The target is a MarR family transcriptional regulator from Desulfovibrionaceae.

Target sequence: MDRIGLMSEQWSKERPELESESMEIYGRLMIANKFAEKAMGAFLKSHGLINPEFDVLAVLRRAGDPYKLSVGELCEAALLTSGAMTNRIDKLVKKGLVDREINTDDRRGVHVVLTAEGFDLIDSIIHERFEVADKFIRCLSADDRKSLNGILKKLLSYYE

Starting binder sequence: MSYLANLPPEVQEKVIAIAKNYFAQKDKYDGDDEALERHFNEAVRQLKQVAREYGVSAEDGNPFLSEKADDTAMMDFLYIIKDALQ

Computed backbone of the complex, before any changes:
């Protein structure tokens, strides 16, 4: 019996009128997410990155050639606030992974672009990122993975 | 021509001071996204006060410095100033 099963039994004894199934599902999702975030954080730290920095690089990389977005487009795509984005961009510029393109005569404003080093870094580690995800779910059968992914899509569609 | 250089000299001086303080102080909030956002919002408040005081608006040809500017325009303006100072 796992930790959530134990907590569910404890509540059943103290407050037997409480239905446990929804809380068990919720609790297991939260715990699973904590382990996933820990594994991903360790991976990124080994490459001198934190999650928000990786997210900026990944967004730029996925945008396609020329791997360039406005700061506003980055905030929207990375789900970061304006102040947090300013800090992330500054850190990545100091690391030589992105550059700012500032066009003072252009209404497009400030853009952020991957450097050659930033492009090479994201491309060199993206496969390893997918491997971290694979390791996280390798205890599940192929059929279980399909079912879980389908269930999660269904749950998320309610909130979209 | 730069959206900074087109401003009156008094306005340039004020927005440069705000940007210098913003960039000089933000590193102490590193790792605290809520503090970083509060620090950014204060810089925005100060910039909007300058825009209001000196009557600067997007309709006067400055799409970044105005009392009604959104956060994206304000962020762009801070970077425009930072670049001009280098």
């Amino acid at each position: 019996m796992d930790r959530i099963g134990l907590m569910s039994e404890q509540w059943s004894k103290e407050r037997p009128e409480l239905e446990s199934e929804s809380m068990e599902i919720y609790g297991r999702l939260m715990i699973a997410n904590k382990f996933a975030e820990k594994a991903m954080g360790a991976f990124l730290k080994s490459h001198g990155l934190i999650n928000p920095e990786f997210d900026v690089l990944a967004v730029l990389r996925r945008a396609g050639d020329p791997y360039k977005l406005s700061v506003g487009e980055l905030c929207e795509a990375a789900l970061l606030t304006s102040g947090a984005m300013t800090n992330r961009i500054d850190k990545l510029v100091k690391k030589g992974l992105v550059d700012r393109e500032i066009n003072t005569d252009d209404r497009r404003g400030v853009h952020v672009v991957l450097t050659a080093e930033g492009f090479d870094l994201i491309d060199s580690i993206i496969h390893e990122r997918f491997e971290v995800a694979d390791k996280f779910i390798r205890c599940l059968s192929a059929d279980d993975r399909k079912s879980l992914n389908g269930i999660l899509k269904k749950l998320l569609s309610y909130y979209e | 021509m730069s959206y900074l250089a087109n401003l009156p000299p008094e306005v340039q001086e004020k927005v440069i001071a705000i940007a210098k303080n913003y960039f000089a102080q933000k590193d102490k909030y590193d790792g605290d996204d809520e503090a970083l956002e509060r620090h950014f919002n204060e810089a925005v408040r100060q910039l909007k006060q300058v825009a209001r005081e000196y009557g600067v608006s997007a309709e006067d040809g400055n799409p970044f410095l105005s009392e009604k500017a959104d956060d994206t325009a304000m962020m762009d303006f801070l970077y425009i100033i930072k670049d001009a100072l280098q």

Every structure and binding effect described here comes from computation, not from measurement.

## Trial 1: Position 75

We begin with Met75→Glu in the binder's third helix, and the design is far less likely to bind, by the model. Methionine rests against the target's Val71 and Ser82, whereas the glutamate version has no reliable docked position. The likely problem is a charge pressed against a partly nonpolar surface. The starting design remains the current lead.

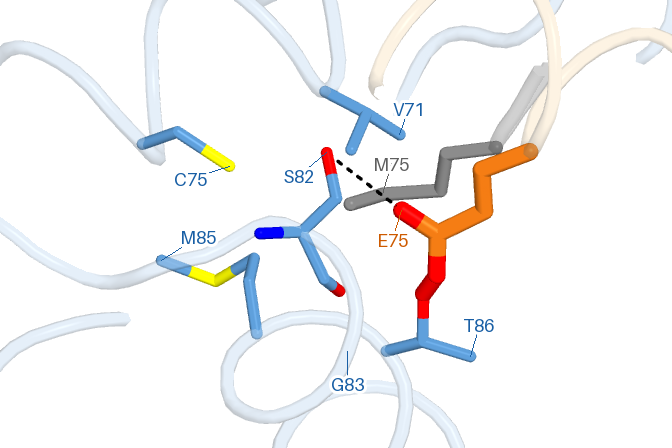
Met75→Glu near the target's Val71, Ser82 and Thr86, with the old side chain in gray, the new one in orange and target residues in blue. Only one of the repeated predictions is pictured each time, with dashes for its possible hydrogen bonds; only those that persist from model to model count as bonds in the text.

## Trial 2: Position 71

Asp71→Ala, in the same helix, leaves the modelled interface about as good as before. Both side chains only graze the target's Ser82, so there seems little to lose. The current lead stands.

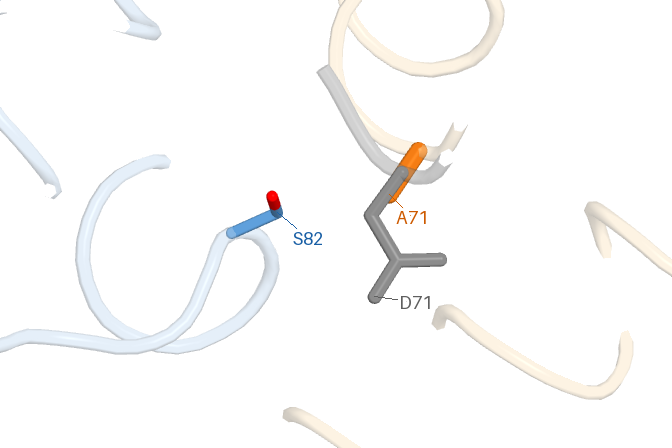
Asp71→Ala beside the target's Ser82.

## Trial 3: Positions 75 and 76

For Met75→Ser with Asp76→Ser, the predicted effect is neutral. Ser75 trades methionine's packing for a hydrogen bond to the target's Thr86, and Ser76 keeps the contact with the target's Val110. Other contacts appear, including a salt bridge from binder Asp27 to target Lys91. Neither mutation is kept, but their tolerance suggests that glutamate's trouble was its charge more than the loss of methionine.

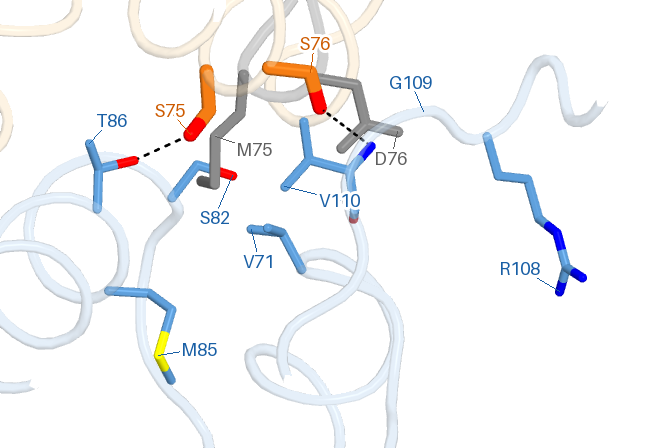
Met75→Ser and Asp76→Ser with the target's Val71, Ser82, Thr86 and Val110.

## Trial 4: Position 37

In the second helix, Glu37→Asn makes the design neither more nor less likely to bind, by the model. The shorter amide still packs against and hydrogen-bonds to the target's Thr81, but gives up a bond to the backbone of the target's Gly83. That bond appears dispensable, as does the charge. Glu37 stays.

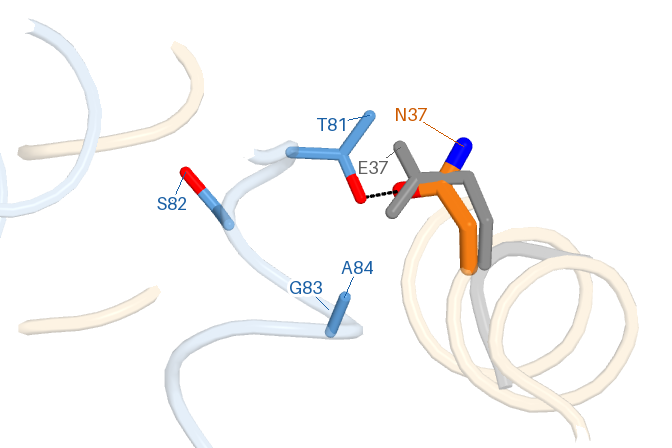
Glu37→Asn near the target's Thr81 and Gly83.

## Trial 5: Position 64

The predicted effect of Phe64→Tyr, in a binder loop, is negligible. Phenylalanine lies against the target's Gly109. Tyrosine instead hydrogen-bonds to that residue's backbone and leans on neighboring Arg108. A new hydrogen bond need not pay off when it competes with water. The current lead is unchanged.

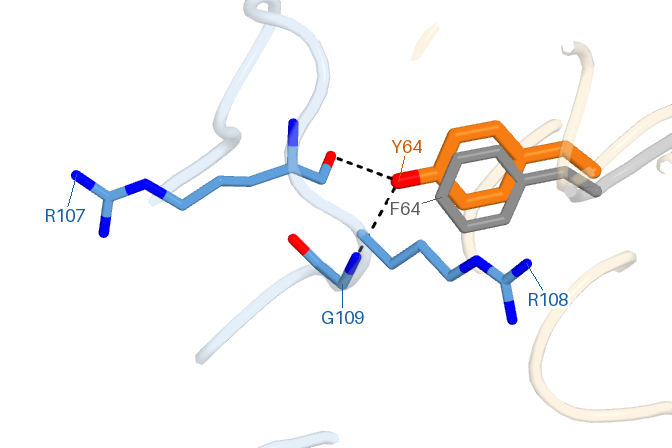
Phe64→Tyr beside the target's Arg108 and Gly109.

## Trial 6: Positions 3 and 83

Together, Tyr3→Asp and Asp83→Asn are predicted to leave the complex about as stable as it was. Near the binder's N-terminus, tyrosine's packing against target Thr104 disappears, and aspartate finds no lasting partner. In the third helix, Asn83 touches target Ile102 just as the similarly sized aspartate does. The pair is set aside.

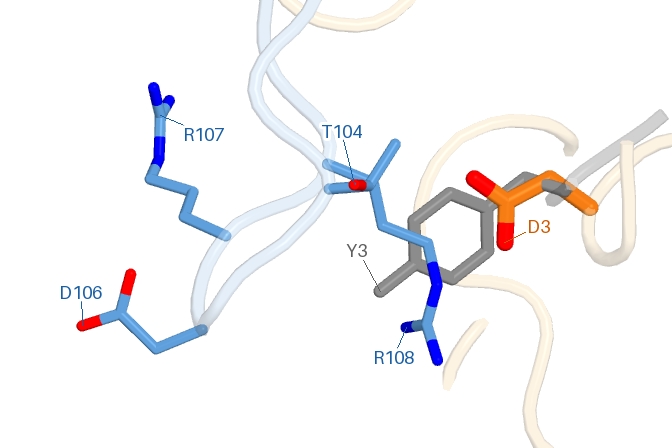
Tyr3→Asp near the target's Thr104 and Asp106.

## Trial 7: Positions 26 and 27

With Lys26→Leu and Asp27→Glu in the first helix, the modelled interface improves. Lysine's salt bridge to the target's Asp90 gives way to leucine packing against that same residue. Position 27 stays marginal, brushing the target's Lys91 instead of Lys94.

Elsewhere, the binder's Asp30, Leu36 and Pro63 gain packing against the target's Lys91, Ala84 and Arg107, respectively, while binder Tyr79 loses its hydrogen bond to target Arg100. A snugger overall fit may outweigh the lost polar contacts, though we cannot credit either mutation alone. Both enter the current lead.

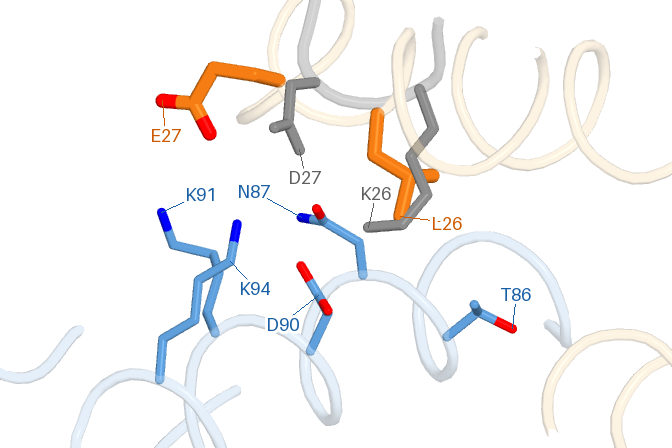
Lys26→Leu and Asp27→Glu facing the target's Asp90, Lys91 and Lys94.

## Trial 8: Positions 36 and 40

Leu36→Met with Phe40→Arg, both in the second helix, has no clear predicted effect. Methionine loses leucine's hold on the target's Ala84 and Asn87. Phenylalanine covers the target's Ser82 and Gly83, while arginine retains Gly83 and hydrogen-bonds to its backbone.

The binder also shifts. Its Tyr79 gains a hydrogen bond to target Asp90, while its Tyr22, Leu26 and Asp30 lose contacts. Gains and losses seem to cancel, and we keep the current lead.

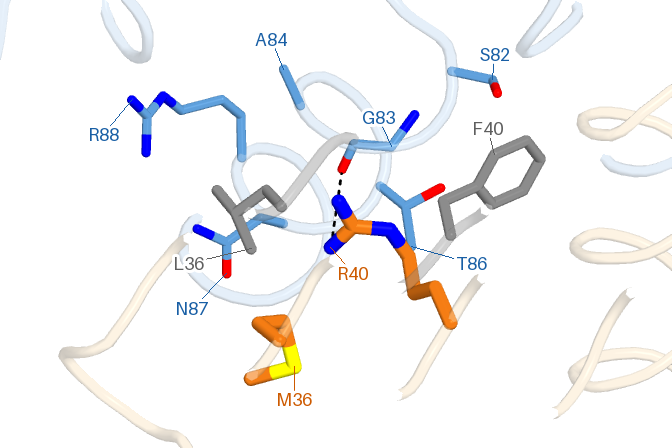
Leu36→Met and Phe40→Arg near the target's Ser82, Gly83, Ala84 and Asn87.

## Trial 9: Position 83

Asp83→Phe is predicted to destabilize the complex. The ring keeps aspartate's contact with the target's Ile102 and adds packing against Arg100, so the contacts alone don't explain the decline. Since asparagine was tolerated in a pair, this spot may prefer something small and polar. Asp83 remains.

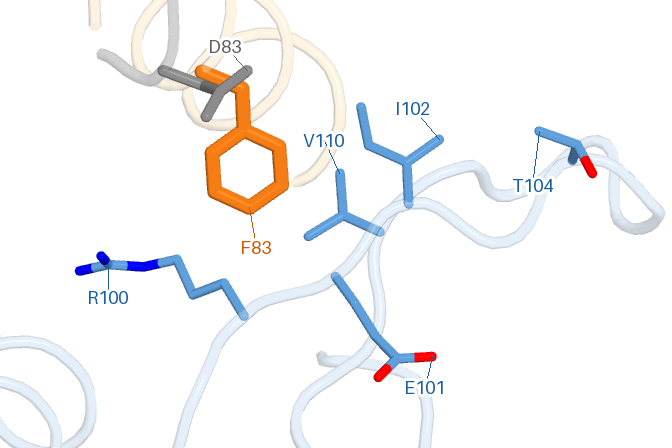
Asp83→Phe beside the target's Arg100 and Ile102.

## Trial 10: Position 2

After Ser2→Asn, the modelled interface is essentially no better or worse. Serine only skims the target's Thr104, and asparagine makes no persistent contact. Small adjustments follow, with binder Met1 gaining a backbone hydrogen bond to target Thr104 and binder Pro63 leaving target Arg107. The mutation is not retained.

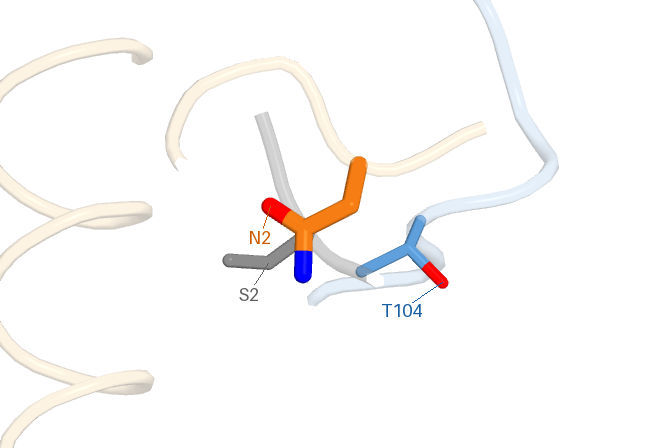
Ser2→Asn near the target's Thr104.

## Trial 11: Positions 1 and 64

By the model, the design carrying Met1→Gln and Phe64→Leu is about as likely to bind as the current lead. Either first residue sits at the fringe of the target's Thr104. Leucine loses phenylalanine's packing against the target's Gly109, suggesting that this loop contact contributes little. Neither mutation goes forward.

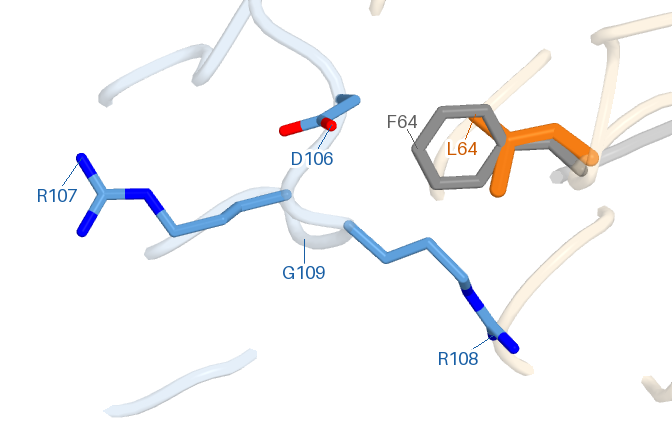
Phe64→Leu near the target's Arg107, Arg108 and Gly109.

## Trial 12: Position 36

Next comes Leu36→Ile, and the predicted effect is strongly negative. Leucine nestles against the target's Ala84 and Asn87, but with isoleucine the model cannot place the binder with confidence. The two are isomers, which points to shape. Isoleucine branches next to the backbone and may crowd the helix or the interface in a way that leucine and methionine do not. Leu36 stays.

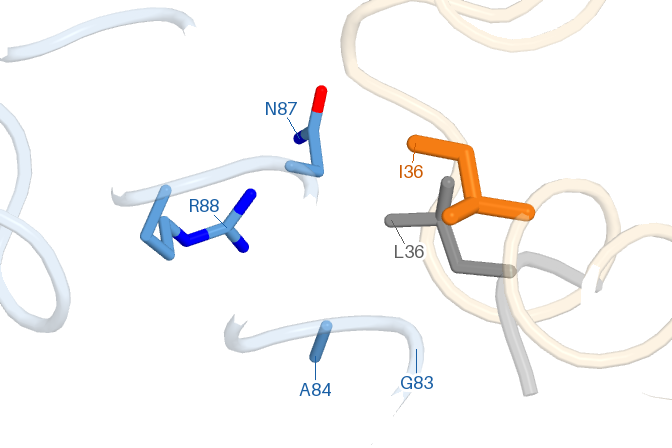
Leu36→Ile beside the target's Ala84 and Asn87.

## Trial 13: Position 3

Tyr3→Ser is predicted to stabilize the complex. In the current lead, tyrosine packs against the target's Thr104 and Asp106 and hydrogen-bonds to the latter's backbone. Serine holds no consistent contact, but the binder's Thr72 and Ile80 now meet the target's Gly72 and Ile102.

Removing the ring may let the third helix settle closer. Aspartate brought no such gain earlier, perhaps because of its charge near target Asp106, though that trial had another background and a second mutation. Ser3 joins the current lead.

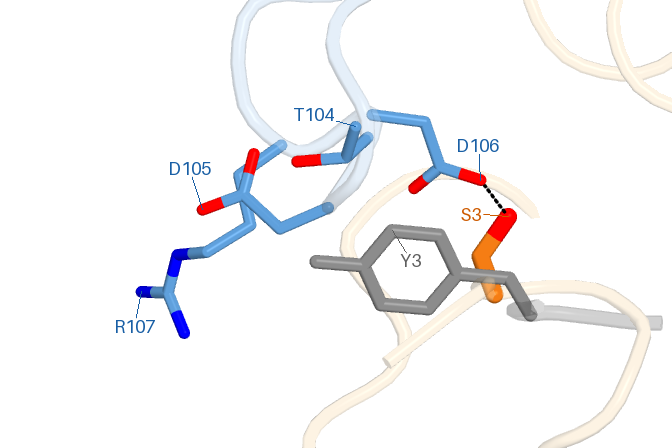
Tyr3→Ser along the target's loop from Thr104 to Arg107.

## Trial 14: Position 30

With Asp30→Ile, in the loop after the first helix, the modelled interface deteriorates sharply. Aspartate hydrogen-bonds to the target's Asn87 and both packs against and forms a salt bridge with Lys91. Isoleucine hardly reaches either and cannot supply that polar chemistry, which probably explains the loss. A new salt bridge from binder Glu27 to target Lys94 does not make up for it, so Asp30 is kept.

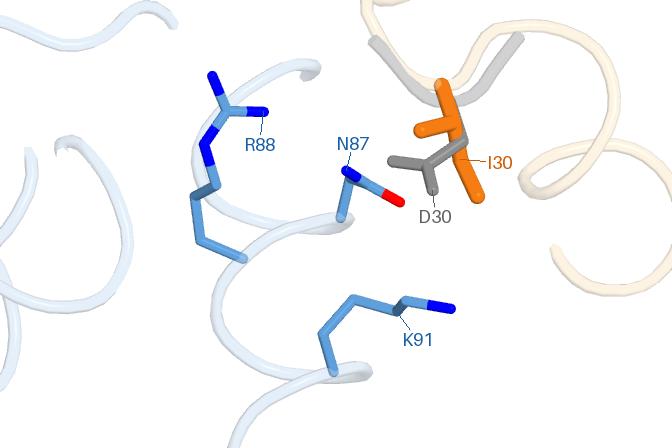
Asp30→Ile facing the target's Asn87 and Lys91.

## Trial 15: Positions 36 and 64

Leu36→His with Phe64→Asn makes the design less likely to bind, by the model. Histidine packs against and hydrogen-bonds to the target's Asn87 but loses Ala84. Asparagine leaves the target's Gly109 and only glances off Arg107.

Meanwhile, binder Asp30 loses its hydrogen bond to target Asn87 and its packing against Lys91. Histidine may be competing for Asn87, although this trial cannot separate the two mutations. The current lead holds.

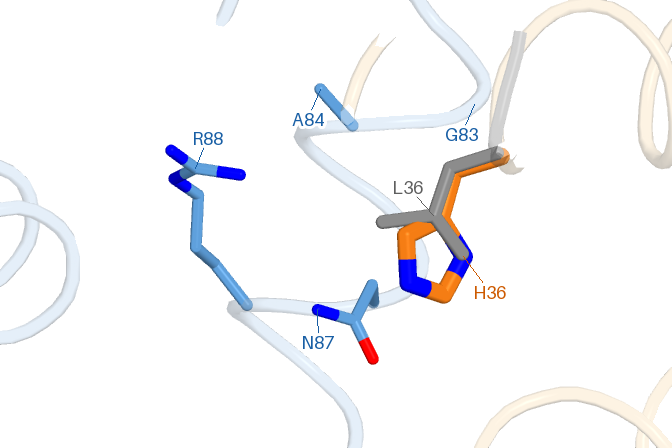
Leu36→His near the target's Ala84 and Asn87.

## Trial 16: Position 79

For Tyr79→Phe, in the third helix, the predicted effect is positive. Both rings sit among the target's Val71, Thr86, Ile89, Arg100 and Val110. Removing the hydroxyl costs a hydrogen bond to the backbone of Thr86, but may suit this largely nonpolar pocket better.

Other contacts adjust too. The binder's Phe23 packs against target Asp90, its Glu27 forms a salt bridge with target Lys91, and its Asp71 hydrogen-bonds to target Ser82. Its Lys82 also escapes the like charge of target Arg100. Phe79 is carried forward.

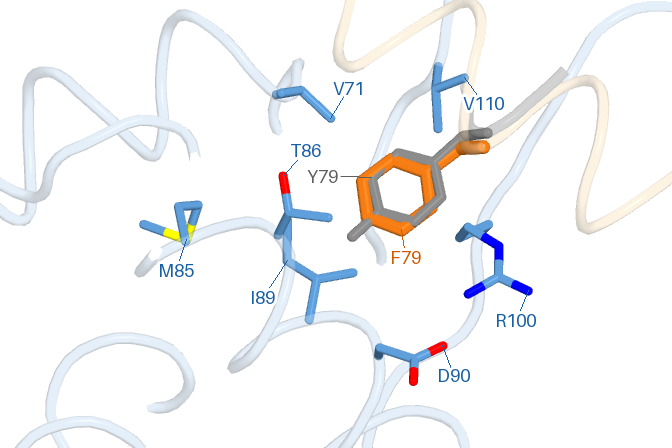
Tyr79→Phe among the target's Val71, Thr86, Ile89, Arg100 and Val110.

## The resulting design

The best design overall combines Tyr3→Ser, Lys26→Leu, Asp27→Glu and Tyr79→Phe. By the model, it is far more likely to bind than the starting design, and its interface is predicted with confidence.

Final binder sequence: MSSLANLPPEVQEKVIAIAKNYFAQLEKYDGDDEALERHFNEAVRQLKQVAREYGVSAEDGNPFLSEKADDTAMMDFLFIIKDALQ

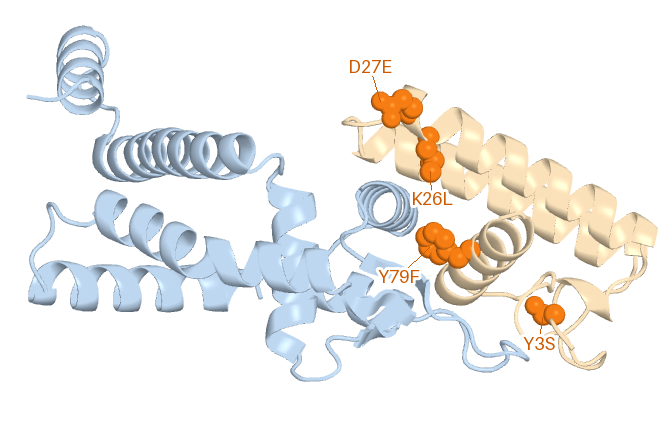
The final complex, with the target in pale blue, the binder in pale orange and side chains that differ from the start as orange spheres.

## What this target wants

The predictions favor a binder that covers the target's stretch from Ser82 to Lys91 and the adjoining pocket around Val71, Ile89 and Val110. That pocket prefers phenylalanine to tyrosine at binder position 79. Nearby, position 75 favors an uncharged side chain, with methionine retained and serine tolerated in a pair.

The binder's Asp30 appears to be a key polar anchor on the target's Asn87 and Lys91, with its Leu36 fitting against Ala84 and Asn87 alongside. Leu26 and Glu27 are favored together, facing the target's Asp90 and Lys91. Serine suits binder position 3, and in the final model it hydrogen-bonds to the target's Asp106. A small polar residue suits position 83, while positions 1, 2, 37, 64 and 71 allow some latitude.

The predictions argue against glutamate at binder position 75, isoleucine at 30 or 36, phenylalanine at 83, and His36 combined with Asn64. Throughout, they favor a side chain that fits its surroundings over one that merely adds contacts.